A phenylalanine on a helix is the most distinctive residue of this site on AP complex subunit sigma, the small subunit of a vesicle adaptor complex. It lies among other hydrophobic side chains and an aspartate, while lysines and arginines line another part of the site. The binder is a nanobody (VHH). Every structure and outcome described here is a computational prediction, and none comes from an assay.

Target sequence: MMLFMLLFSRQGKLRLQKWYMAYPDKVKKKITRELVTTILARKPKMCSFLEWKDCKIVYKRYASLYFCCAIEQNDNELLTLEIIHRYVELLDKYFGSVCELDIIFNFEKAYFILDELLIGGEIQETSKKNVLKAIASQDLLQEDEAVEGTLRDIGLL

Starting nanobody: QVQLQESGGGLVQAGGSLRLSCAVSGSITTIEGMGWYRQAPGKQREFVASISSDGYTNYRDSVKGRFTISRDNAKNTVYLQMNSLKPEDTAVYYCNAIIDDPVDPMFHHIYWGQGTQVTVSS

Computed backbone of the complex, before any changes:
């Protein structure tokens, strides 16, 4: 089970956060500060995996963004890395690039893409065609400010 | 408190031009970027243009070559020059700003303006 996913810049600025476990806001901020600091301090040649507290961390940098997932000890790190690669491919297909600005100014769409890929921390859909089709349908519906606003408040203080 | 105020909207004939302005005031830390969105009646809000703190710009495909986003950092103001306007550009235009949290700049807040009406008649 994936516990959470964080996207952050090389400068340590949080750009997206998805939490699959219920944590208090203070705990989420502490986790974020510790992980961002730890990952940014690692040398470029260090592997994409690390042990952190009671979980495993899988991270990868694509362009200016770090993609960081926390998974349970019994979960598959290589599958988690494939989820990161798939998410990057979907963002690139939808936005034409994977950059910080696209995430910030299109955060609702970035969250929607992630939610098509994962529900409750479990893999749901891996077909790019099917995910892009769902995204196109969502463009006709509307943004869900109530739910996304709550999640943004936790991470977008 | 951070406030965003749009201005420059109005009624214009197709092929005309308008310049929108959005000024940020209040307790402002670092502005990481500003942008413009629009919402037509019965439609979802859509991205129009954005500009980062270092001047990097993005545009919606349907406005590229017609709209230009620019900024004046000294005034904390963003502008949207809209040329060759079409009836389909009719919408309420909203600006937003992405501003660092005053206590911890690892985090940010997104602030929205109230919107300004742009109406393009045929």
């Amino acid at each position: 089970m994936m516990l959470f996913m964080l996207l952050f810049s090389r400068q340590g600025k949080l750009r997206l956060q998805k939490w699959y476990m219920a944590y208090p806001d203070k705990v989420k901020k502490k986790i974020t500060r510790e992980l961002v600091t730890t990952i940014l301090a690692r040398k470029p040649k260090m592997c994409s995996f690390l042990e952190w507290k009671d979980c495993k961390i899988v991270y990868k940098r694509y362009a200016s963004l770090y993609f960081c997932c926390a998974i349970e000890q019994n979960d598959n790190e290589l599958l988690t890395l494939e989820i990161i690669h798939r998410y990057v491919e979907l963002l690139d297909k939808y936005f034409g690039s994977v950059c910080e600005l696209d995430i910030i100014f299109n955060f609702e769409k970035a969250y929607f893409i992630l939610d098509e890929l994962l529900i409750g921390g479990e893999i749901q859909e891996t077909s790019k065609k099917n995910v892009l089709k769902a995204i196109a349908s969502q463009d006709l519906l509307q943004e869900d400010e109530a739910v996304e606003g709550t999640l943004r408040d936790i991470g977008l203080l | 408190q951070v406030q965003l105020q749009e201005s420059g909207g109005g009624l214009v004939q197709a092929g005309g031009s308008l310049r929108l302005s959005c000024a940020v005031s209040g307790s402002i830390t670092t502005i990481e970027g500003m942008g413009w969105y629009r919402q037509a009646p019965g439609k979802q809000r859509e991205f129009v243009a954005s500009i980062s703190s270092d001047g990097y710009t993005n545009y919606r495909d349907s406005v590229k070559g017609r709209f230009t986003i620019s900024r004046d950092n000294a005034k904390n103001t963003v502008y949207l020059q809209m040329n060759s306007l079409k009836p389909e550009d009719t919408a309420v235009y909203y600006c937003n700003a992405i501003i660092d949290d005053p206590v911890d700049p690892m985090f940010h807040h997104i602030y929205w303006g109230q919107g300004t009406q742009v109406t393009v008649s045929s």

Residues are numbered sequentially along each chain, not by an antibody scheme. In the starting model, the binder's Phe47, Ser50 and Ile98 gather around that phenylalanine, target Phe105, and binder Tyr37 hydrogen-bonds to its backbone. CDR3 runs along target Lys13 and Leu14 and reaches the helix carrying Lys29, Thr32 and Arg33. Each mutant is made from the working design, meaning the best so far, and is compared with it.

What does Y56R do, exchanging an aromatic ring in CDR2 for a long, positively charged side chain?

Result: Predicted binding is about the same. Binder Tyr56 has no steady partner, and the arginine only grazes target Cys99. Little seems to be given up or gained, and the substitution is not kept.

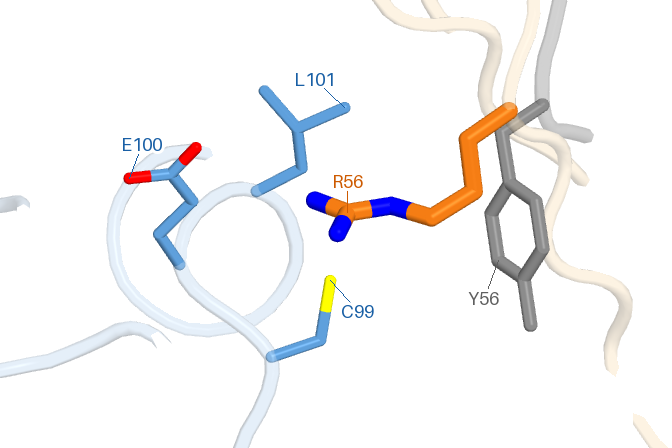
Y56R is shown with the old side chain in gray, the new one in orange, and target Cys99, Glu100 and Leu101 in blue. Each close-up shows one of several predicted models, with close polar atoms joined by dashes; the discussion ignores those that don't recur across predictions.

How does the nanobody respond to H109I, which puts a branched hydrophobic residue in CDR3?

Result: The modelled interaction is essentially unchanged. Neither histidine nor isoleucine makes lasting contact with the target here, so the added hydrophobic surface presumably has nothing to bury itself against. His109 stays.

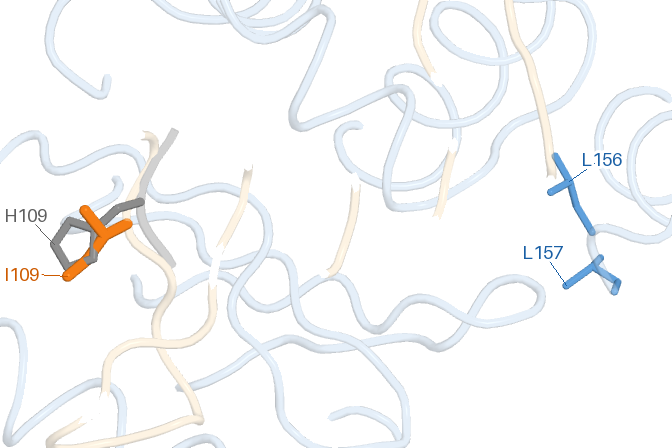
H109I is shown with target Leu156 and Leu157.

What about H109Y, with a larger ring and a hydroxyl at the same position?

Result: Again there is no clear predicted gain or loss. The tyrosine also finds no regular partner. Elsewhere, binder Arg45 loses its salt bridge to target Glu108, and binder His108 its hydrogen bond to the backbone of target Leu14, at no evident net cost. The starting sequence remains the working design.

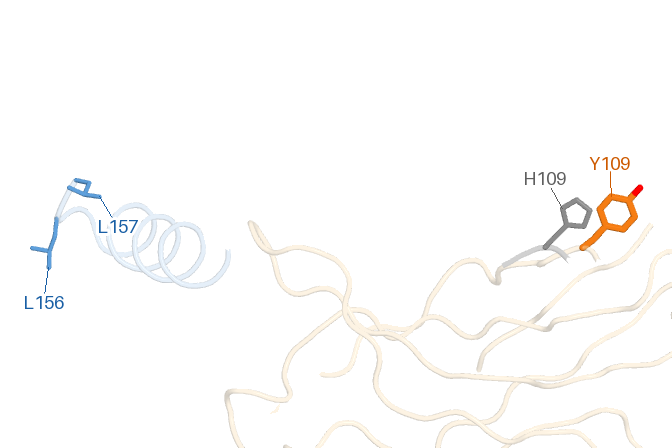
H109Y is shown with target Leu156 and Leu157.

What happens when G35M gives a CDR1 glycine a long, flexible side chain?

Result: A large predicted loss follows. Binder Gly35 sits just within reach of target Phe105, and with methionine there the nanobody can no longer be placed reliably on the target. A plausible reading is that glycine leaves room for the target's ring and methionine fills it. Gly35 is retained.

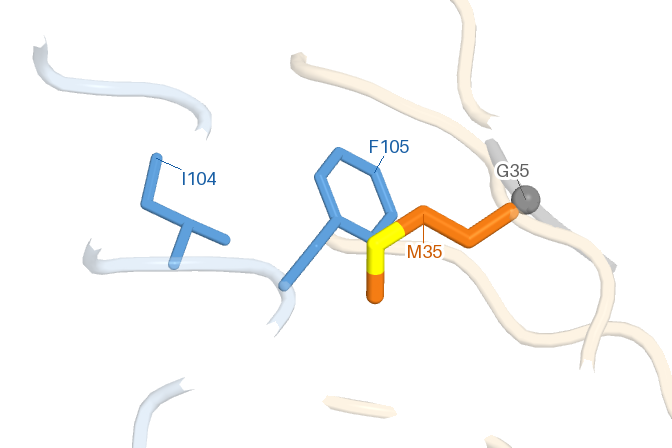
G35M is laid onto the earlier design's pose, with target Ile104 and Phe105.

How do G33Y in CDR1 and D104Q in CDR3 fare together, one adding a ring and the other removing a charge?

Result: Predicted binding holds about level. Binder Gly33 only brushes target Phe105, whereas Tyr33 hydrogen-bonds to target Glu100 and rests against both it and Leu101. Binder Asp104 has a salt bridge to target Arg33, which the neutral glutamine trades for a faint contact with Lys29.

The pose also shifts. Binder Met106 gains packing against target Leu14, and binder Ile110 against target Ile104 and Phe105. Meanwhile the binder's Glu32, Tyr37 and Arg45 lose their polar links to the target's Lys13, Phe105 and Glu108, respectively. These changes may cancel out, and neither substitution is carried forward.

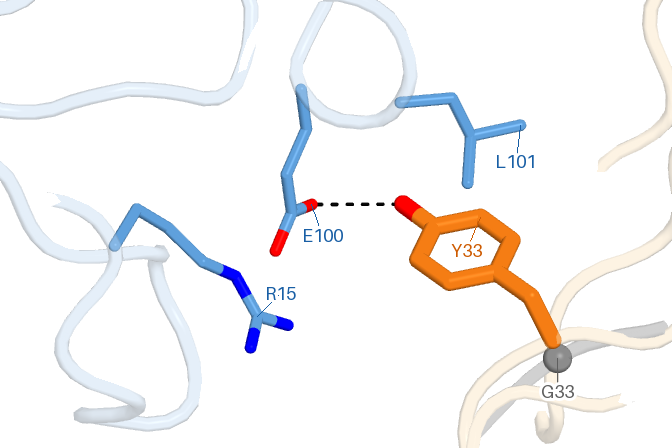
G33Y is shown with target Arg15, Glu100 and Leu101, the old binder laid onto the new pose.

What does G33S do alone, placing a small polar side chain at that CDR1 position?

Result: The modelled interaction gets much weaker. In place of glycine's light contact with target Phe105, there is no dependable binding arrangement to inspect. Size alone cannot be the reason, since the much larger tyrosine is tolerated alongside D104Q. Perhaps a side chain here disturbs the original fit, and tyrosine makes compensating contacts that serine cannot. The mutant is dropped.

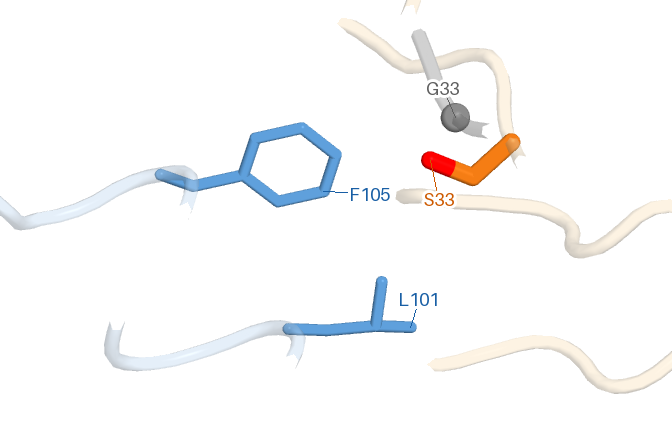
G33S is shown with target Leu101 and Phe105.

And G33K, which offers length and a positive charge instead?

Result: This is a predicted loss, though a smaller one than with serine. The model again fails to settle on a pose, so no contacts explain it. Lysine may likewise upset the fit near target Phe105 without offering what tyrosine does. The working design keeps Gly33.

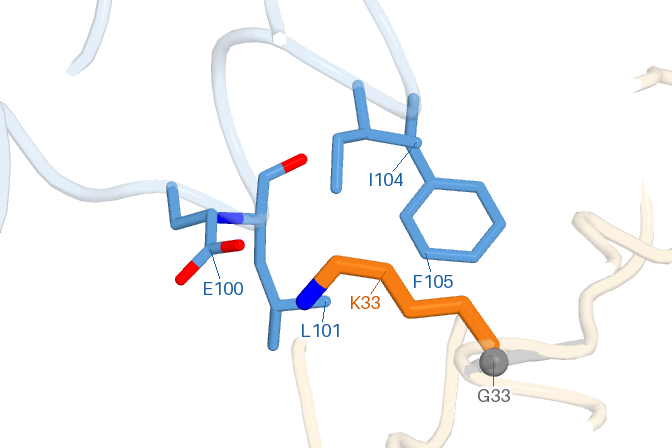
G33K is laid onto the earlier design's pose, with target Glu100, Leu101, Ile104 and Phe105.

What comes of pairing M106E with H108L, putting an acid and a leucine into CDR3?

Result: The predicted loss is large. In the working design, binder Met106 pairs its backbone with that of target Leu14 and lies against Arg33 and Val36. Binder His108 also hydrogen-bonds to the Leu14 backbone and leans on target Arg15. The mutant has no trustworthy pose. Glutamate may suit the nonpolar contact poorly, and leucine's side chain cannot hydrogen-bond, but the two effects cannot be separated. Both substitutions are discarded.

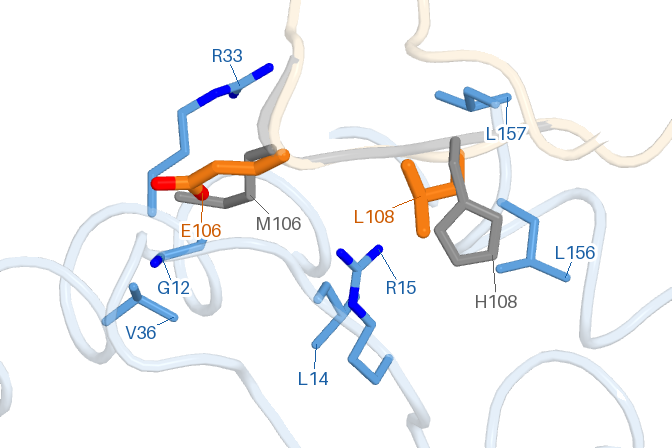
M106E and H108L are laid onto the earlier design's pose, with target Gly12, Leu14, Arg15, Arg33, Val36, Leu156 and Leu157.

What if M34F puts a ring in CDR1 while N58R puts a positive charge in CDR2?

Result: The modelled interaction gets stronger. Binder Asn58 hardly reaches target Asp102, but the longer arginine forms a salt bridge with it and hydrogen-bonds to the backbone of target Phe95. Binder position 34 only skims target Phe105 before and after, and the bridge from binder Arg45 to target Glu108 disappears. The new contacts suggest a role for arginine, although this mutant does not isolate it. Both substitutions enter the working design.

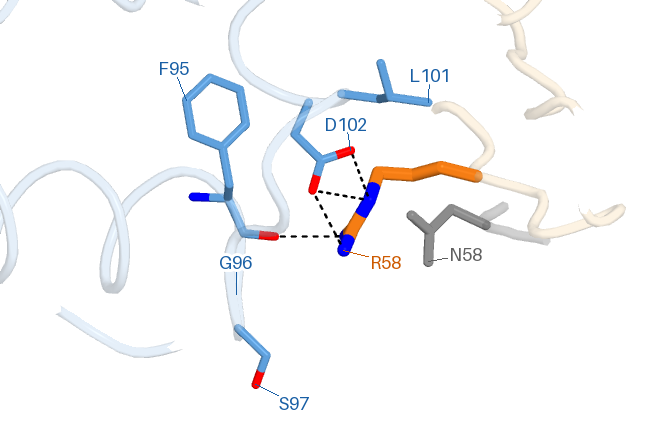
N58R is shown with target Phe95, Gly96, Ser97, Leu101 and Asp102.

How does Y56W play out, enlarging the aromatic side chain in CDR2?

Result: Computed binding scarcely moves. Binder Tyr56 now rests on target Cys99, a contact that tryptophan does not maintain, while binder Gln44 picks up packing against target Gln142. Together with Y56R, this suggests that position 56 contributes little. Tyrosine stays.

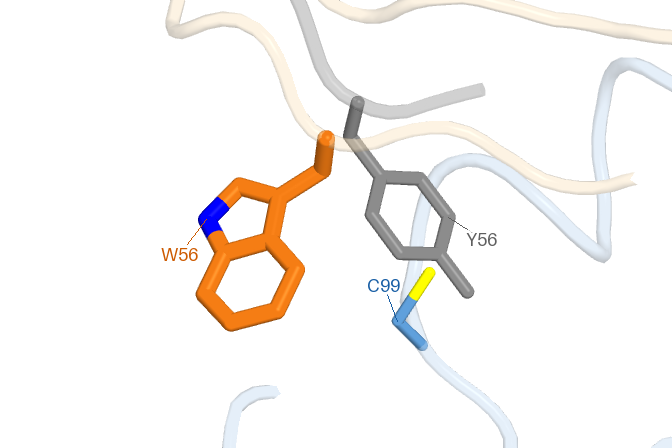
Y56W is shown with target Cys99.

What is the effect of F34A, trimming the new CDR1 ring to a methyl group?

Result: There is a large predicted loss. Phenylalanine and alanine both make only marginal contact with target Phe105, so the interface contacts do not explain it. This position usually points into a nanobody's core, where a bulky methionine or phenylalanine may support CDR1 and alanine would leave a cavity. Phe34 is kept.

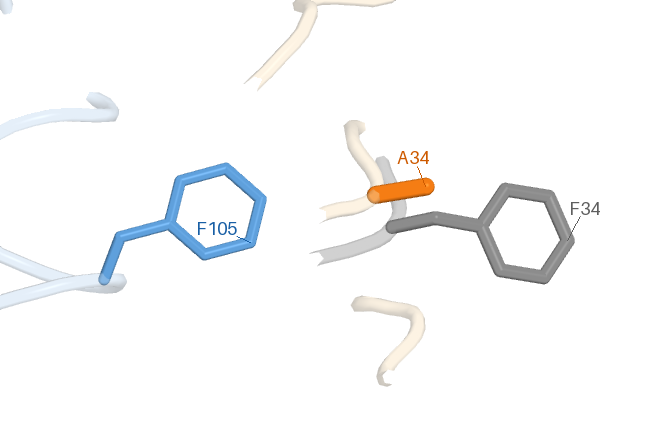
F34A is shown with target Phe105.

What happens when R58N restores the CDR2 asparagine and H108F puts a phenyl ring in CDR3?

Result: The modelled interaction becomes far weaker. The mutant cannot be positioned with confidence. It lacks the arginine that engages target Asp102 and the Phe95 backbone, and also the histidine that bonds to the target's Leu14 backbone and now lies against Ile104. Because the starting design manages with Asn58, suspicion falls partly on Phe108, whose ring lacks histidine's hydrogen-bonding nitrogens, but neither change is tested alone. Arg58 and His108 remain.

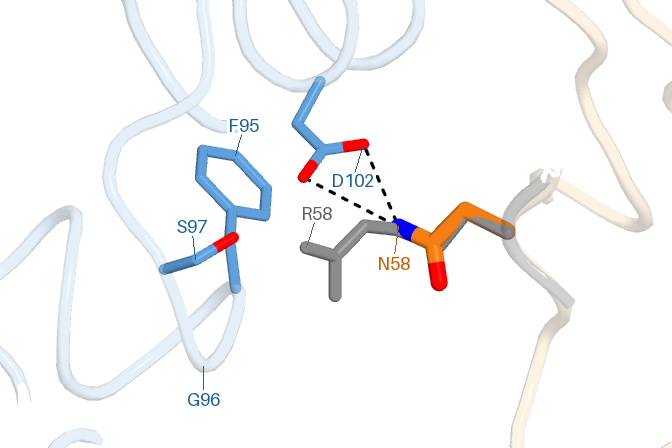
R58N is shown with target Phe95, Gly96, Ser97 and Asp102.

How does M106I fare, making a hydrophobic CDR3 side chain shorter and branched?

Result: It brings a predicted gain. Isoleucine preserves the backbone hydrogen bond with target Leu14 and the packing against Arg33, but gives up methionine's contacts with Thr32 and Val36. The contacts therefore do not account for the gain, though branching might stiffen the loop a little. Ile106 joins the working design.

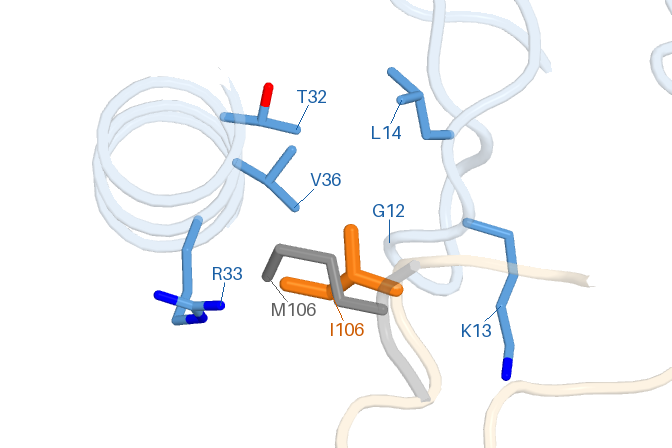
M106I is shown with target Gly12, Lys13, Leu14, Thr32, Arg33 and Val36.

What does N96M do, replacing a polar amide at the base of CDR3 with a longer, nonpolar chain?

Result: The modelled interaction strengthens. Binder Asn96 scarcely meets target Phe105, whereas methionine settles against it. Binder Tyr37 stops packing against that residue, although its hydrogen bond to the backbone persists. A flexible hydrophobic chain probably suits the aromatic ring better than an amide does. Met96 is carried forward.

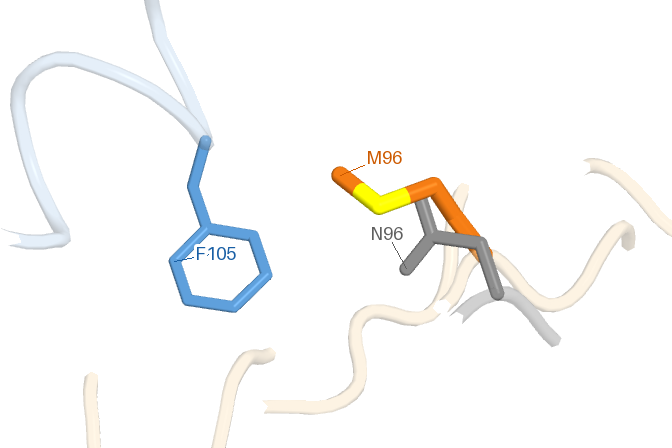
N96M is shown with target Phe105.

What about I98N, which swaps a nearby hydrophobic CDR3 residue for an amide?

Result: The mutant shows a large predicted loss. Binder Ile98 covers both target Ile104 and Phe105, while asparagine keeps only Ile104. The pose shifts, and binder His108 also loses its packing against target Ile104. The binder's Glu32, Tyr37 and Ser52 gain contacts with the target's Lys13, Phe105 and Leu101, respectively, yet these apparently cannot replace a nonpolar side chain on this hydrophobic patch. Ile98 stays.

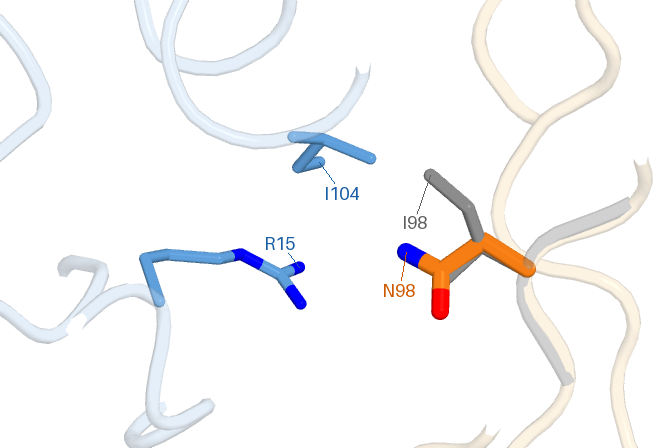
I98N is shown with target Arg15 and Ile104, the old binder laid onto the new pose.

What happens if I106M returns methionine to its original place in CDR3?

Result: Predicted binding is about even. Methionine recovers its contacts with target Thr32 and Val36, and keeps the Arg33 packing and the Leu14 backbone bond. Since the reversal costs nothing clear with Met96 present, isoleucine's earlier advantage may be small or dependent on context. The working design retains Ile106.

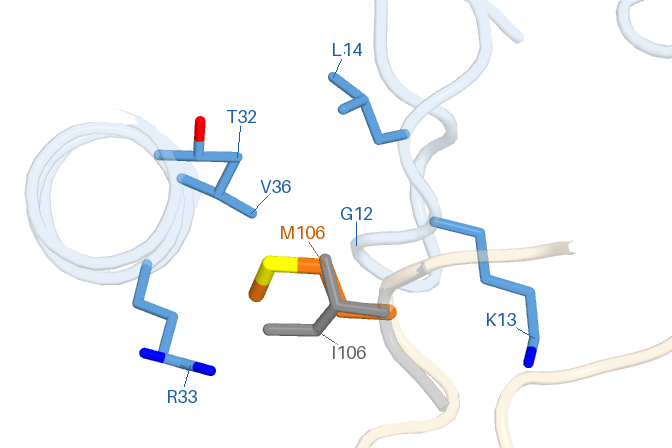
I106M is shown with target Gly12, Lys13, Leu14, Thr32, Arg33 and Val36, the old binder laid onto the new pose.

How does F107D turn out, exchanging a CDR3 ring for a short acidic side chain?

Result: The modelled interaction weakens sharply. Binder Phe107 nestles against target Leu14, Lys29 and Thr32, and aspartate replaces that packing with a salt bridge to Lys29. Binder Arg58 and Ile106 add packing against target Asp102 and Thr32, respectively, without rescuing it. The ion pair probably cannot repay the lost nonpolar contact and the cost of stripping water from a charge. Phe107 is kept.

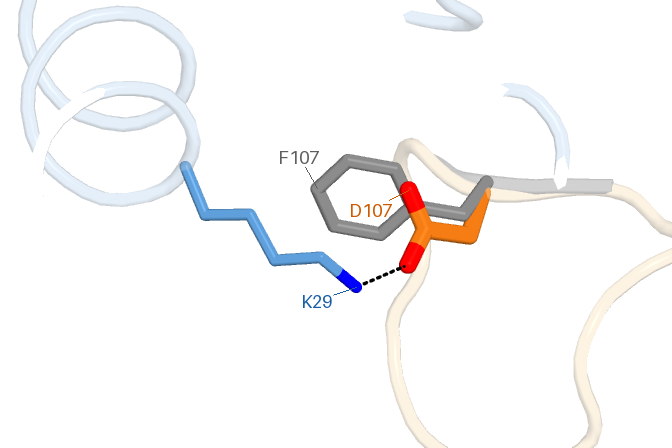
F107D is shown with target Lys29, the old binder laid onto the new pose.

The best design overall carries M34F, N58R, N96M and M106I. It shows a large predicted gain over the start, and its interface is modelled with confidence.

Final nanobody: QVQLQESGGGLVQAGGSLRLSCAVSGSITTIEGFGWYRQAPGKQREFVASISSDGYTRYRDSVKGRFTISRDNAKNTVYLQMNSLKPEDTAVYYCMAIIDDPVDPIFHHIYWGQGTQVTVSS

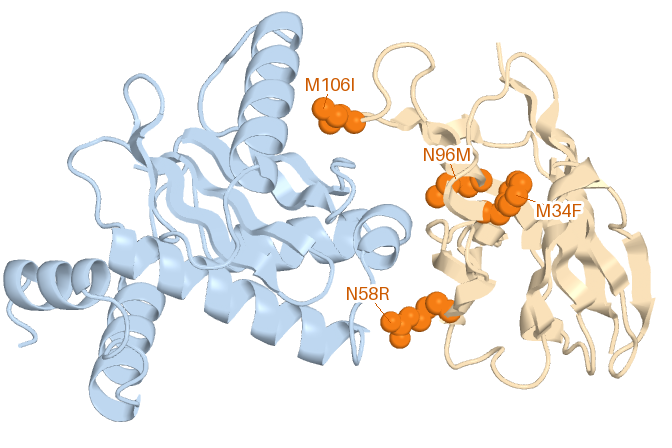
The final complex is shown with the target in pale blue, the binder in pale orange, and the side chains that differ from the start as orange spheres.

Against this target, the predictions favor a largely hydrophobic cradle for target Phe105 and its neighbor Ile104. The binder supplies nonpolar side chains at 96 and 98, supported by Phe47, Ser50 and the hydrogen bond from Tyr37. Glycine is favored at binder position 35 and a bulky hydrophobic residue at 34, while nothing tried at 33 improves on glycine. Beside this cradle, binder Arg58, favored together with Phe34, reaches target Asp102 and the backbones of Phe95 and Ser97.

Along CDR3, the predictions favor isoleucine or methionine at 106, phenylalanine at 107 and histidine at 108, all engaging target Leu14. The binder's acidic Glu32, Asp100 and Asp104 pair with the target's Arg15, Lys13 and Arg33, respectively, though none is tested alone. Binder positions 56 and 109 appear tolerant. The changes to avoid are bulk at 35, serine or lysine at 33, a very small residue at 34, replacing His108 in either combination tried, and trading the hydrophobic packing at 98 or 107 for a polar group, even one that makes a salt bridge.